# Remodelling a nanobody interface on DNA-binding protein TK1278

The target is the archaeal DNA-binding protein TK1278, of which the sequence below may be a single domain.

Target sequence: MAEDIEEIRKRKLMELQKKYLEQQKAQEEALKREMELEAQLEAIMRKILTPEARERLGRVKLVKPELARQVELLLVQLYQAGQIRERIDDAKLKRILAEIDARTRRDFKIKW

Starting nanobody, numbered sequentially along the chain like the target: EVQLVESGGGLVQAGGSLRLSCVASGIGSNLIYMAWYRQPPGNERDWVATILASTTFYADSVKGRFTVSRDNAKNTLYLQMNSLEPEDTATYYCWDLIHRIWGQGTLVTVSS

The two are predicted to dock like this:
């Protein structure tokens, strides 16, 4: 049985609609995962940074979001290992941010 | 590949001092995120200290007596150990937290 042109066009339209919906769903799930990660990181930062340090990190997120994320993940690693015994103050966080930023510009990568 | 070689261990009297070295080599080594661990005879490895950029973290048992430092030109991490006690007797290891590589260890024996 040969399918007519109208039936072929309807199938292609349905395939495009399904593909579009799958792309939308994948985008929504990625955004949800990112929001969950941000909430988890924020919760840990409240435990391990002083208020002034958290404010600095927030400012860095606005201008250098990848640097802020790199530092957050390094600090989470220390927190999970039980190695942070006192909250990290603003001066210490400023130095960590500056040195990681400088090395990222010069070195090819710091892997996580 | 990154390699770590510790040195500087030996026999020392209680109350004495010793400086350990950890020389890093290989592509990608940069000592930005390093730790010292120790393994007392017949026991598991215990965390001693961590350095992230220029910020240091210490286990309660060594705080005030041990100091971590870094010489980037020599690609070497140091552990200065002062006021040594017999309980400090262990094999000391450096650990690269980014590359997940251990050194071979250097033995420190503190006699009473």
């Amino acid at each position: 049985m040969a399918e007519d042109i109208e039936e072929i066009r309807k199938r292609k339209l349905m395939e495009l609609q399904k593909k579009y919906l799958e792309q939308q769903k994948a985008q929504e799930e990625a955004l949800k995962r990112e929001m969950e990660l941000e909430a988890q990181l924020e919760a840990i930062m409240r435990k391990i940074l002083t208020p002034e340090a958290r404010e600095r990190l927030g400012r860095v997120k606005l201008v250098k979001p990848e640097l802020a994320r790199q530092v957050e993940l390094l600090l989470v690693q220390l927190y999970q290992a039980g190695q942070i015994r006192e909250r990290i103050d603003d001066a210490k966080l400023k130095r960590i941010l500056a040195e990681i930023d400088a090395r990222t510009r010069r070195d090819f990568k710091i892997k996580w | 590949e990154v390699q770590l070689v510790e040195s500087g261990g030996g026999l020392v009297q209680a109350g004495g001092s010793l400086r350990l070295s950890c020389v890093a080599s290989g592509i990608g080594s940069n000592l930005i995120y390093m730790a010292w661990y120790r393994q007392p005879p017949g026991n598991e490895r215990d965390w001693v200290a961590t350095i992230l950029a220029s910020t240091t973290f210490y286990a309660d048992s060594v705080k005030g007596r041990f100091t971590v430092s870094r010489d980037n030109a020599k690609n070497t991490l140091y552990l200065q150990m002062n006021s040594l006690e017999p309980e400090d007797t262990a094999t000391y290891y450096c650990w690269d937290l980014i590359h997940r590589i251990w050194g071979q260890g250097t033995l420190v024996t503190v006699s009473s």

All structures and binding outcomes described here are computed from modelled complexes of the two proteins; none is measured.

## CDR1 and CDR2 over Leu74, Leu78 and Gln83

Round 1 combines the mutations p.Ile27Ala and p.Thr50Gln, and the resulting design is far less likely to bind, by the model. Ile27, in the first binding loop (CDR1), has no steady contact with the target in the baseline. Thr50, in CDR2, lies against the target's Leu78 and hydrogen-bonds to its Gln83. With both mutations in place, the model no longer settles on a reliable placement of the binder. Glutamine is larger than threonine and may not fit the space beside Leu78, but the pair leaves the two effects unseparated. The baseline is unchanged.

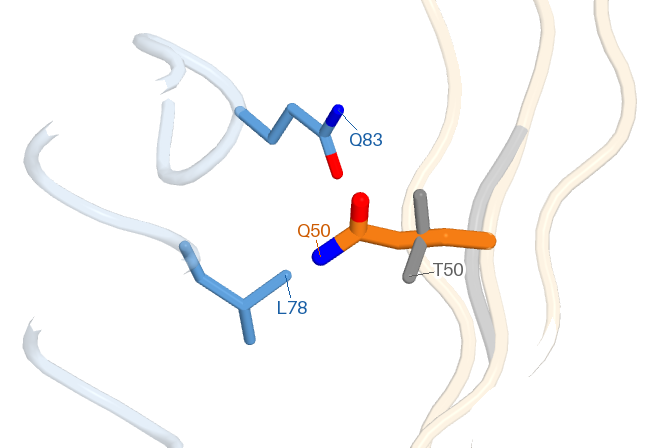
Thr50 (gray) and the p.Thr50Gln side chain (orange), laid onto the earlier design's pose, with target residues Leu78 and Gln83 in blue. Dashes in these pictures mark polar contacts in a single prediction; the text counts only contacts that most of the models share.

Round 2 introduces p.Thr50Ser and p.Leu52Phe, both in CDR2, and the variant is inferior by the score. Ser50 keeps the hydrogen bond to the target's Gln83 but loses the contact with Leu78. Leu52 starts out against Leu74 and Ile96; Phe52 reaches those two and also Leu75, Leu78 and Ile100. Elsewhere, the binder's Tyr33 loses its hydrogen bond to the backbone of Leu74 and its packing there, and Trp47 loses its hydrogen bond to Gln83. The larger ring at position 52 may crowd its neighbours, so that its own gains are paid for nearby. The starting design remains the baseline.

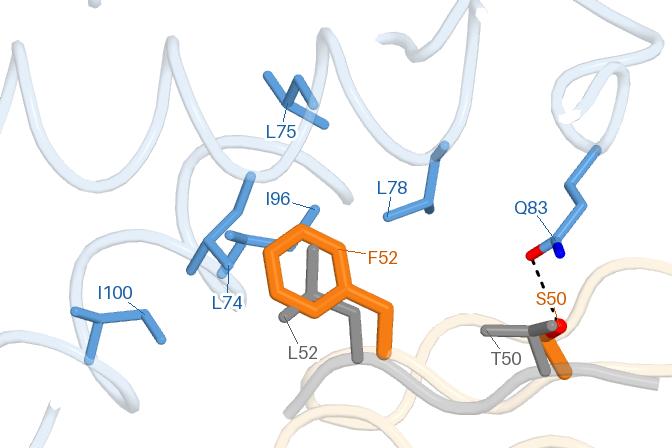
The mutations p.Leu52Phe and p.Thr50Ser, with target residues Leu74, Leu75, Leu78, Gln83, Ile96 and Ile100.

In round 3, p.Tyr33Asn in CDR1 is joined by p.Leu52Val in CDR2, and this design too is predicted to bind worse than the baseline. Tyr33 hydrogen-bonds to the backbone of the target's Leu74 and covers Leu74, Gln77 and Leu78. Asn33 retains only the contact with Leu74. Val52 holds the same two partners as Leu52, namely Leu74 and Ile96, while the salt bridge from the binder's Asp60 to the target's Arg85 disappears. Asparagine is small and polar, which plausibly suits this leucine-rich surface less well than tyrosine does, though the share owed to Val52 is unknown. Neither mutation is kept.

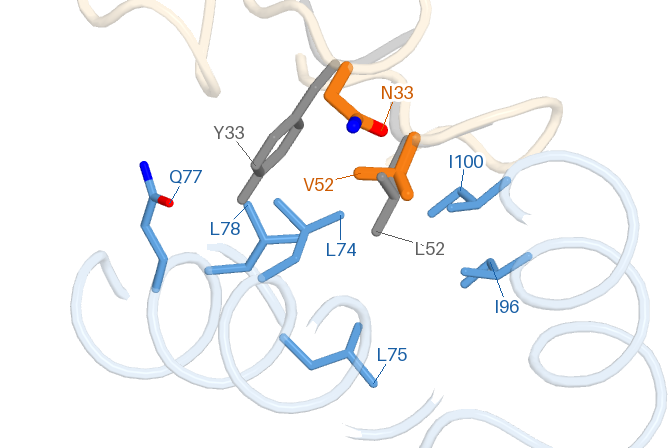
The mutations p.Leu52Val and p.Tyr33Asn, with target residues Leu74, Leu75, Gln77, Leu78, Ile96 and Ile100.

Round 4 pairs p.Tyr33Arg with p.Ile98Phe in CDR3, and the result is less likely to bind, by the model. Arg33 stays near Leu74 but gives up the hydrogen bond and the contacts with Gln77 and Leu78. At the other site, Ile98 rests against the target's Ile110, whereas Phe98 finds no steady partner. A charged side chain is probably a poor substitute for an aromatic one beside Leu74 and Leu78, but both sites lose contacts and the blame cannot be divided. The baseline stands.

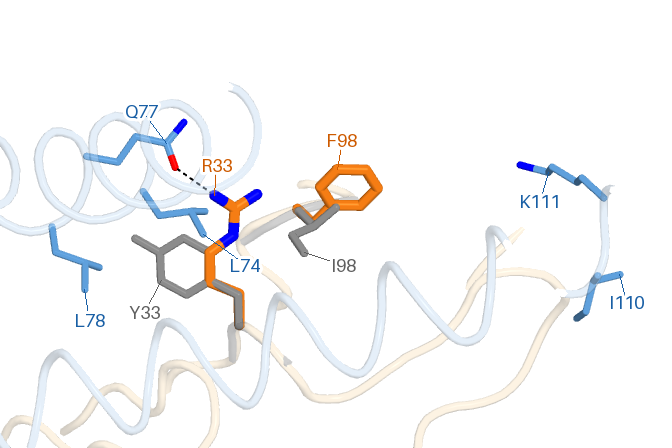
The mutations p.Tyr33Arg and p.Ile98Phe, with target residues Leu74, Gln77, Leu78, Ile110 and Lys111.

## CDR2 around Phe57, and the start of CDR1

Round 5 brings together p.Asn30Gly in CDR1 and p.Phe57Tyr in CDR2, a combination predicted to bind far worse. Asn30 makes only marginal contact with the target's Arg103 and Asp107. Phe57 is more deeply engaged, lying against Leu78, Ile84 and Ile88. The variant has no trustworthy pose in which to follow either residue. Tyrosine adds a polar hydroxyl to a nonpolar setting, which may be costly, although p.Asn30Gly could also contribute. Both mutations are dropped.

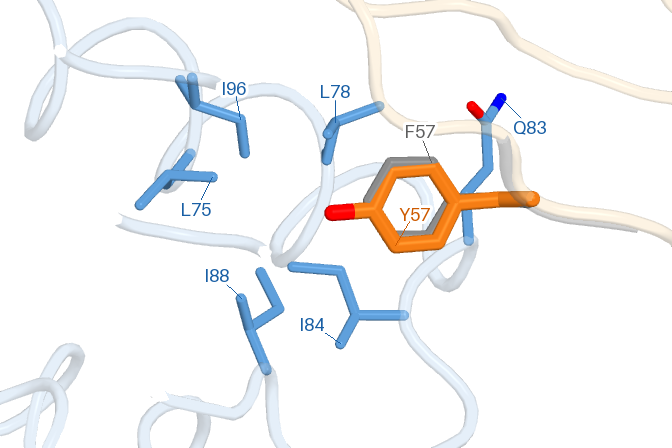
The mutation p.Phe57Tyr, laid onto the earlier design's pose, with target residues Leu75, Leu78, Gln83, Ile84, Ile88 and Ile96.

Round 6 makes a single change in CDR2, p.Thr56Pro, and the design is superior by the score. Neither Thr56 nor Pro56 has a steady contact with the target, so the interface itself does not explain the gain. Proline restricts the backbone, and a steadier loop is one possibility, but the contacts cannot confirm it. The mutation is carried forward, and the baseline now contains Pro56.

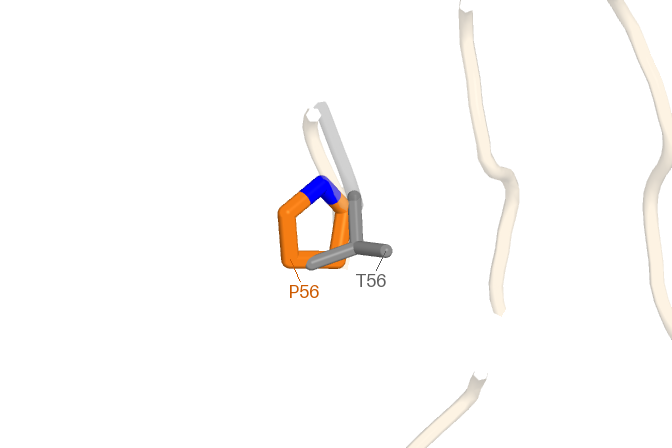
The mutation p.Thr56Pro, where no target residue is close enough to be drawn.

Round 7 tests p.Gly28Gln alone, in CDR1, and leaves the prediction about level with the baseline. Position 28 has no steady contact before or after. At a distance, Tyr33 gains a hydrogen bond to the backbone of the target's Leu78, while the binder's Arg70 loses its salt bridge with Glu99. These changes may offset each other. Gly28 is retained.

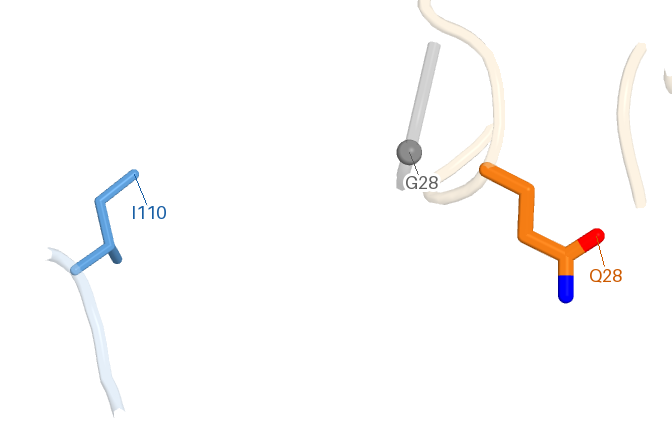
The mutation p.Gly28Gln, with target residue Ile110.

Round 8 joins p.Gly28Leu to p.Phe57Met, and the variant is far less likely to bind, by the model. Gly28 still has no steady partner in the baseline, and Phe57 still covers Leu78, Ile84 and Ile88. No dependable arrangement emerges for the mutant. Methionine is nonpolar like phenylalanine but lacks the aromatic ring, which may matter here; equally, Leu28 may be responsible. The baseline does not change.

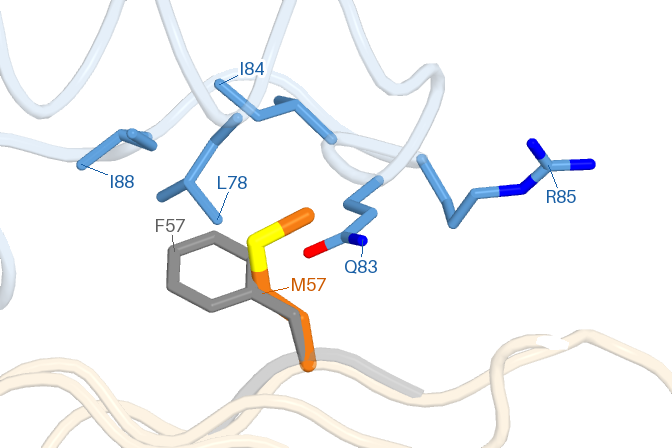
The mutation p.Phe57Met, laid onto the earlier design's pose, with target residues Leu78, Gln83, Ile84, Arg85 and Ile88.

Round 9 examines position 57 by itself with p.Phe57Gly, and this one mutation makes the design far inferior by the score. Glycine has no side chain to set against Leu78, Ile84 and Ile88, and the model loses its confident placement of the binder. Because nothing else changes, the fall belongs to position 57, and the likeliest reason is the loss of nonpolar bulk. Phe57 stays in the baseline.

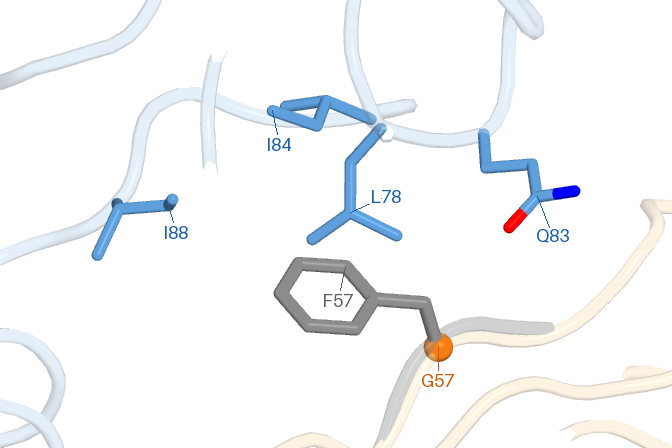
The mutation p.Phe57Gly, laid onto the earlier design's pose, with target residues Leu78, Gln83, Ile84 and Ile88.

## CDR3, and the loops facing Glu99 and Arg103

Round 10 makes one change in CDR3, p.Leu97Phe, and the predicted binding is much the same. Leu97 has no steady contact with the target. Phe97 comes within slight reach of Gln77 and Gln83, apparently too loosely to shift the outcome. The baseline keeps Leu97.

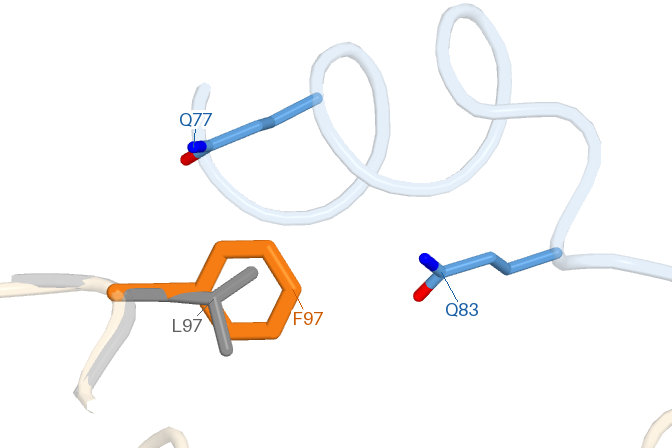
The mutation p.Leu97Phe, with target residues Gln77 and Gln83.

Round 11 couples p.Ile32Leu in CDR1 with p.Ser54Gly in CDR2, and the pair is more likely to bind, by the model. Ile32 lies against the target's Ile100 and Arg103; Leu32 keeps Arg103 and exchanges Ile100 for Glu99. Ser54 hydrogen-bonds to Glu99 through both its backbone and its side chain, whereas Gly54 only brushes that residue. The gain therefore comes despite lost hydrogen bonds, and the contacts do not account for it. Both mutations join Pro56 in the baseline, with their separate effects unresolved.

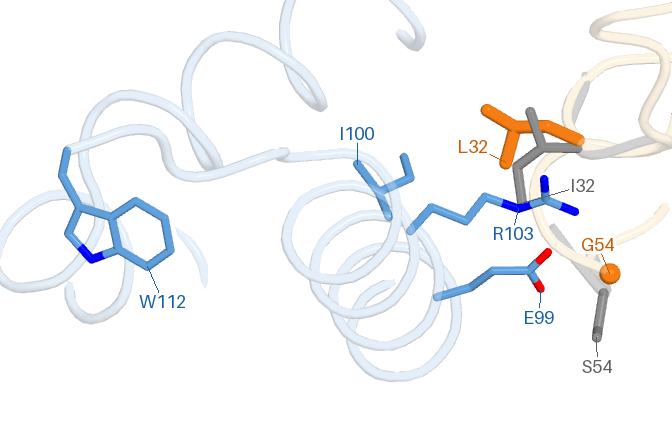
The mutations p.Ile32Leu and p.Ser54Gly, with target residues Glu99, Ile100, Arg103 and Trp112.

Round 12 places p.Asn30Tyr beside p.Tyr33Leu, both in CDR1, and the score hardly moves. Tyr30 meets the target's Arg103, as Asn30 already does in this baseline. Leu33 keeps its contact with Leu78 but loses those with Leu74 and Gln77, along with the hydrogen bond to the backbone of Leu74. Thr50 also withdraws from Leu78, and Leu52 from Leu74. Leucine at least remains nonpolar against Leu78, which may soften the loss, unless Tyr30 compensates. Neither mutation is adopted.

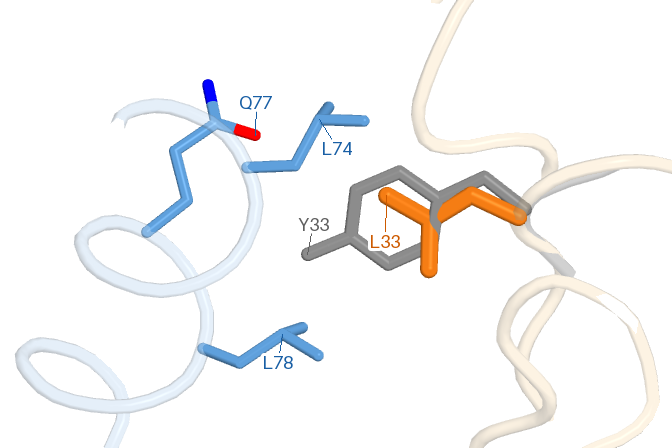
The mutation p.Tyr33Leu, with target residues Leu74, Gln77 and Leu78.

Round 13 changes CDR1 again, with p.Asn30Asp and p.Leu32Gln, and the design is predicted to bind far worse. In the baseline, Asn30 touches Arg103, and Leu32 covers Glu99 and Arg103. The mutant yields no reliable interface to compare. Glutamine replaces a nonpolar side chain with a polar one, a plausible source of trouble, but Asp30 arrives at the same time. The baseline holds.

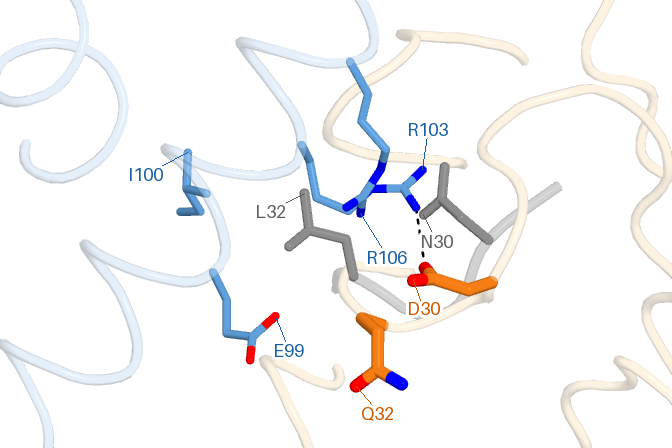
The mutations p.Leu32Gln and p.Asn30Asp, with target residues Glu99, Ile100, Arg103 and Arg106.

In round 14 the mutations are p.Leu32Ile, which restores the starting residue, and p.Gly54Arg; together they are far inferior by the score. Ile32 keeps both partners of Leu32. Arg54 appears to gain a great deal: a salt bridge, a backbone hydrogen bond and packing, all with the target's Glu99. These contacts do not explain the drop. One possibility is that the added positive charge is unwelcome on a surface that also presents Arg95 and Arg103. Leu32 and Gly54 remain.

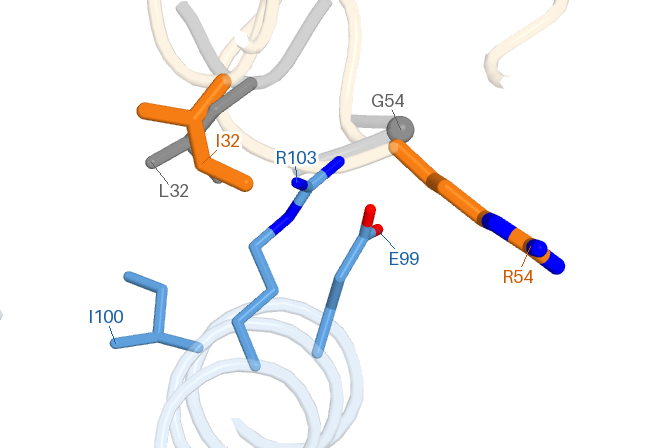
The mutations p.Leu32Ile and p.Gly54Arg, with target residues Glu99, Ile100 and Arg103.

## CDR2 and CDR3 between Gln77 and Ile96

Round 15 unites p.Thr55Val in CDR2 with p.Leu97Met in CDR3, and the design is predicted to bind better than the baseline. Thr55 lies against the target's Lys92 and Ile96; Val55 keeps both and adds Arg95. Leu97 has only a glancing contact with Gln77, while Met97 packs against it and hydrogen-bonds to it through its own backbone. Leu32 also regains Ile100, Tyr33 gains a hydrogen bond to the backbone of Leu78, and the backbone of Ala53 gains one to Arg95. In exchange, Leu52 loses Leu78 and Phe57 loses Ile84. The wider contact at both mutated sites probably helps, though the credit is shared. Val55 and Met97 enter the baseline.

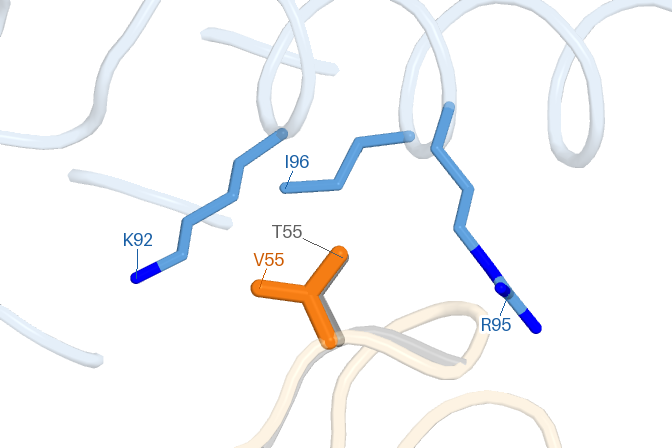
The mutation p.Thr55Val, with target residues Lys92, Arg95 and Ile96.

Round 16 alters two adjacent CDR2 residues, p.Phe57Lys and p.Tyr58Leu, and the variant is far less likely to bind, by the model. Phe57 now lies against Leu78 and Ile88, and Tyr58 has only a faint contact with Arg85. The mutant's pose cannot be trusted. Lysine puts a positive charge where a nonpolar ring sat, which is probably unfavorable, although Leu58 may add to the damage. The baseline is untouched.

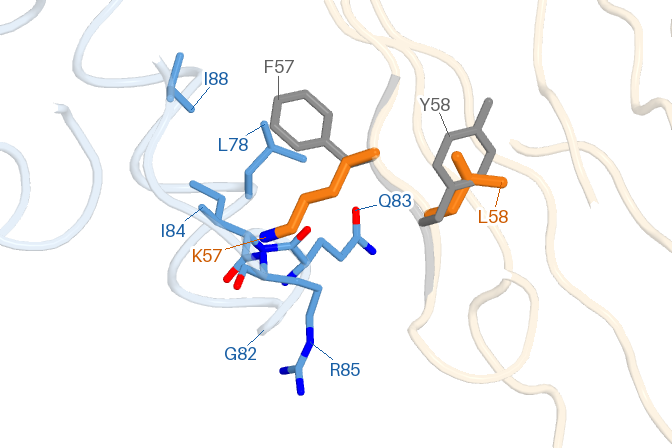
The mutations p.Phe57Lys and p.Tyr58Leu, laid onto the earlier design's pose, with target residues Leu78, Gly82, Gln83, Ile84, Arg85 and Ile88.

Round 17 also changes neighbours in CDR2, p.Gly54Tyr and p.Val55Asp, and the prediction is again far worse. Gly54 grazes Arg95 and Glu99, and Val55 covers Lys92, Arg95 and Ile96. Neither new residue can be followed in a dependable pose. Aspartate is charged and gives up valine's nonpolar surface beside Ile96, a possible cause, but the bulky Tyr54 is another. Gly54 and Val55 are kept.

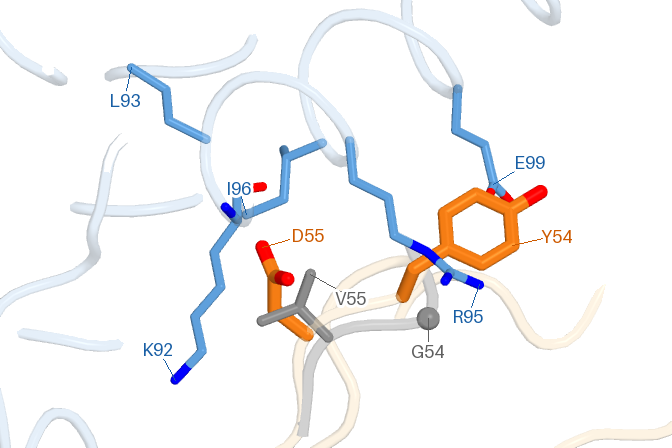
The mutations p.Val55Asp and p.Gly54Tyr, laid onto the earlier design's pose, with target residues Lys92, Leu93, Arg95, Ile96 and Glu99.

Round 18 combines p.Tyr33His with p.Met97Val, and the outcome is about equal to the baseline. His33 loses both of Tyr33's hydrogen bonds, to the backbones of Leu74 and Leu78, and only skims Leu74, Gln77 and Leu78. Val97 has no steady contact with the target, so Met97's links to Gln77 vanish. Meanwhile, Leu52 recovers Leu78 and Phe57 recovers Ile84, which may offset the losses. The baseline is not replaced.

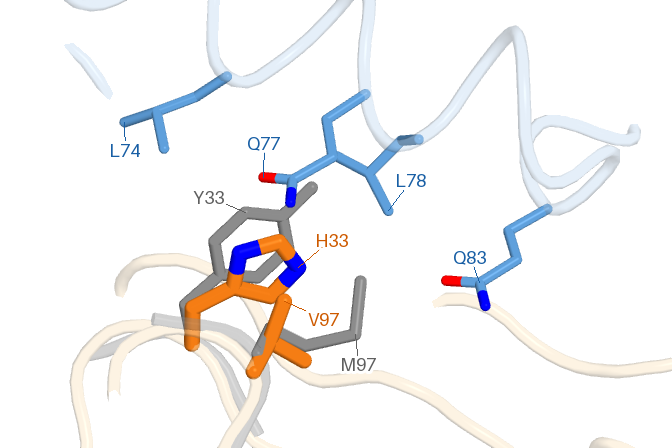
The mutations p.Tyr33His and p.Met97Val, with target residues Leu74, Gln77, Leu78 and Gln83.

## The complete interface

The best design is the round 15 baseline, which carries p.Ile32Leu, p.Ser54Gly, p.Thr55Val, p.Thr56Pro and p.Leu97Met. It is far more likely to bind than the starting nanobody, by the model, and its modelled interface is confident.

Final sequence: EVQLVESGGGLVQAGGSLRLSCVASGIGSNLLYMAWYRQPPGNERDWVATILAGVPFYADSVKGRFTVSRDNAKNTLYLQMNSLEPEDTATYYCWDMIHRIWGQGTLVTVSS

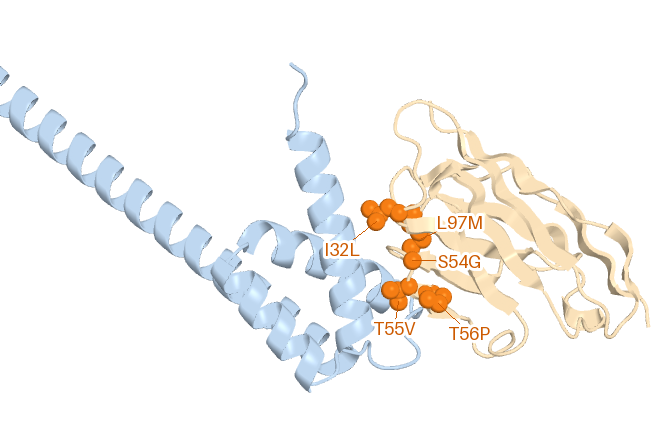
The whole final complex, with the target in pale blue, the binder in pale orange, and the side chains that differ from the start as orange spheres.

## What this target wants from a binder

The predictions favor a nonpolar CDR2 centred on Phe57, facing Leu78 and Ile88. Every replacement there falls far behind, but only glycine is tested alone; the cases against tyrosine, methionine and lysine each involve a second mutation. Leu52, between Leu74 and Ile96, and Thr50, beside Leu78 and Gln83, also look well suited, since their tested replacements score lower, always in pairs.

At position 55, valine suits the mixed surface of Lys92, Arg95 and Ile96, and aspartate is best avoided. Position 54 seems to want a small residue: glycine belongs to an improved pair, while arginine and tyrosine appear in pairs that fail badly. Proline at 56 is the one gain assigned to a single mutation, though no contact explains it.

In CDR1, a nonpolar residue at 32 is favored over glutamine. Tyr33 makes the richest contacts with Leu74, Gln77 and Leu78, yet it is not strictly required: asparagine and arginine accompany losses, while leucine and histidine accompany level results. In CDR3, Met97 adds contact with Gln77, but position 97 appears tolerant.

Around this core, the binder's Asp60, Lys63 and Arg70 form salt bridges with the target's Arg85, Glu86 and Glu99, and Tyr37 and Trp47 meet Gln83. None of these five is ever mutated, so their importance is inferred from contacts alone. The broader caution is that a new contact is no guarantee: the salt bridge of Arg54 accompanies one of the large predicted losses.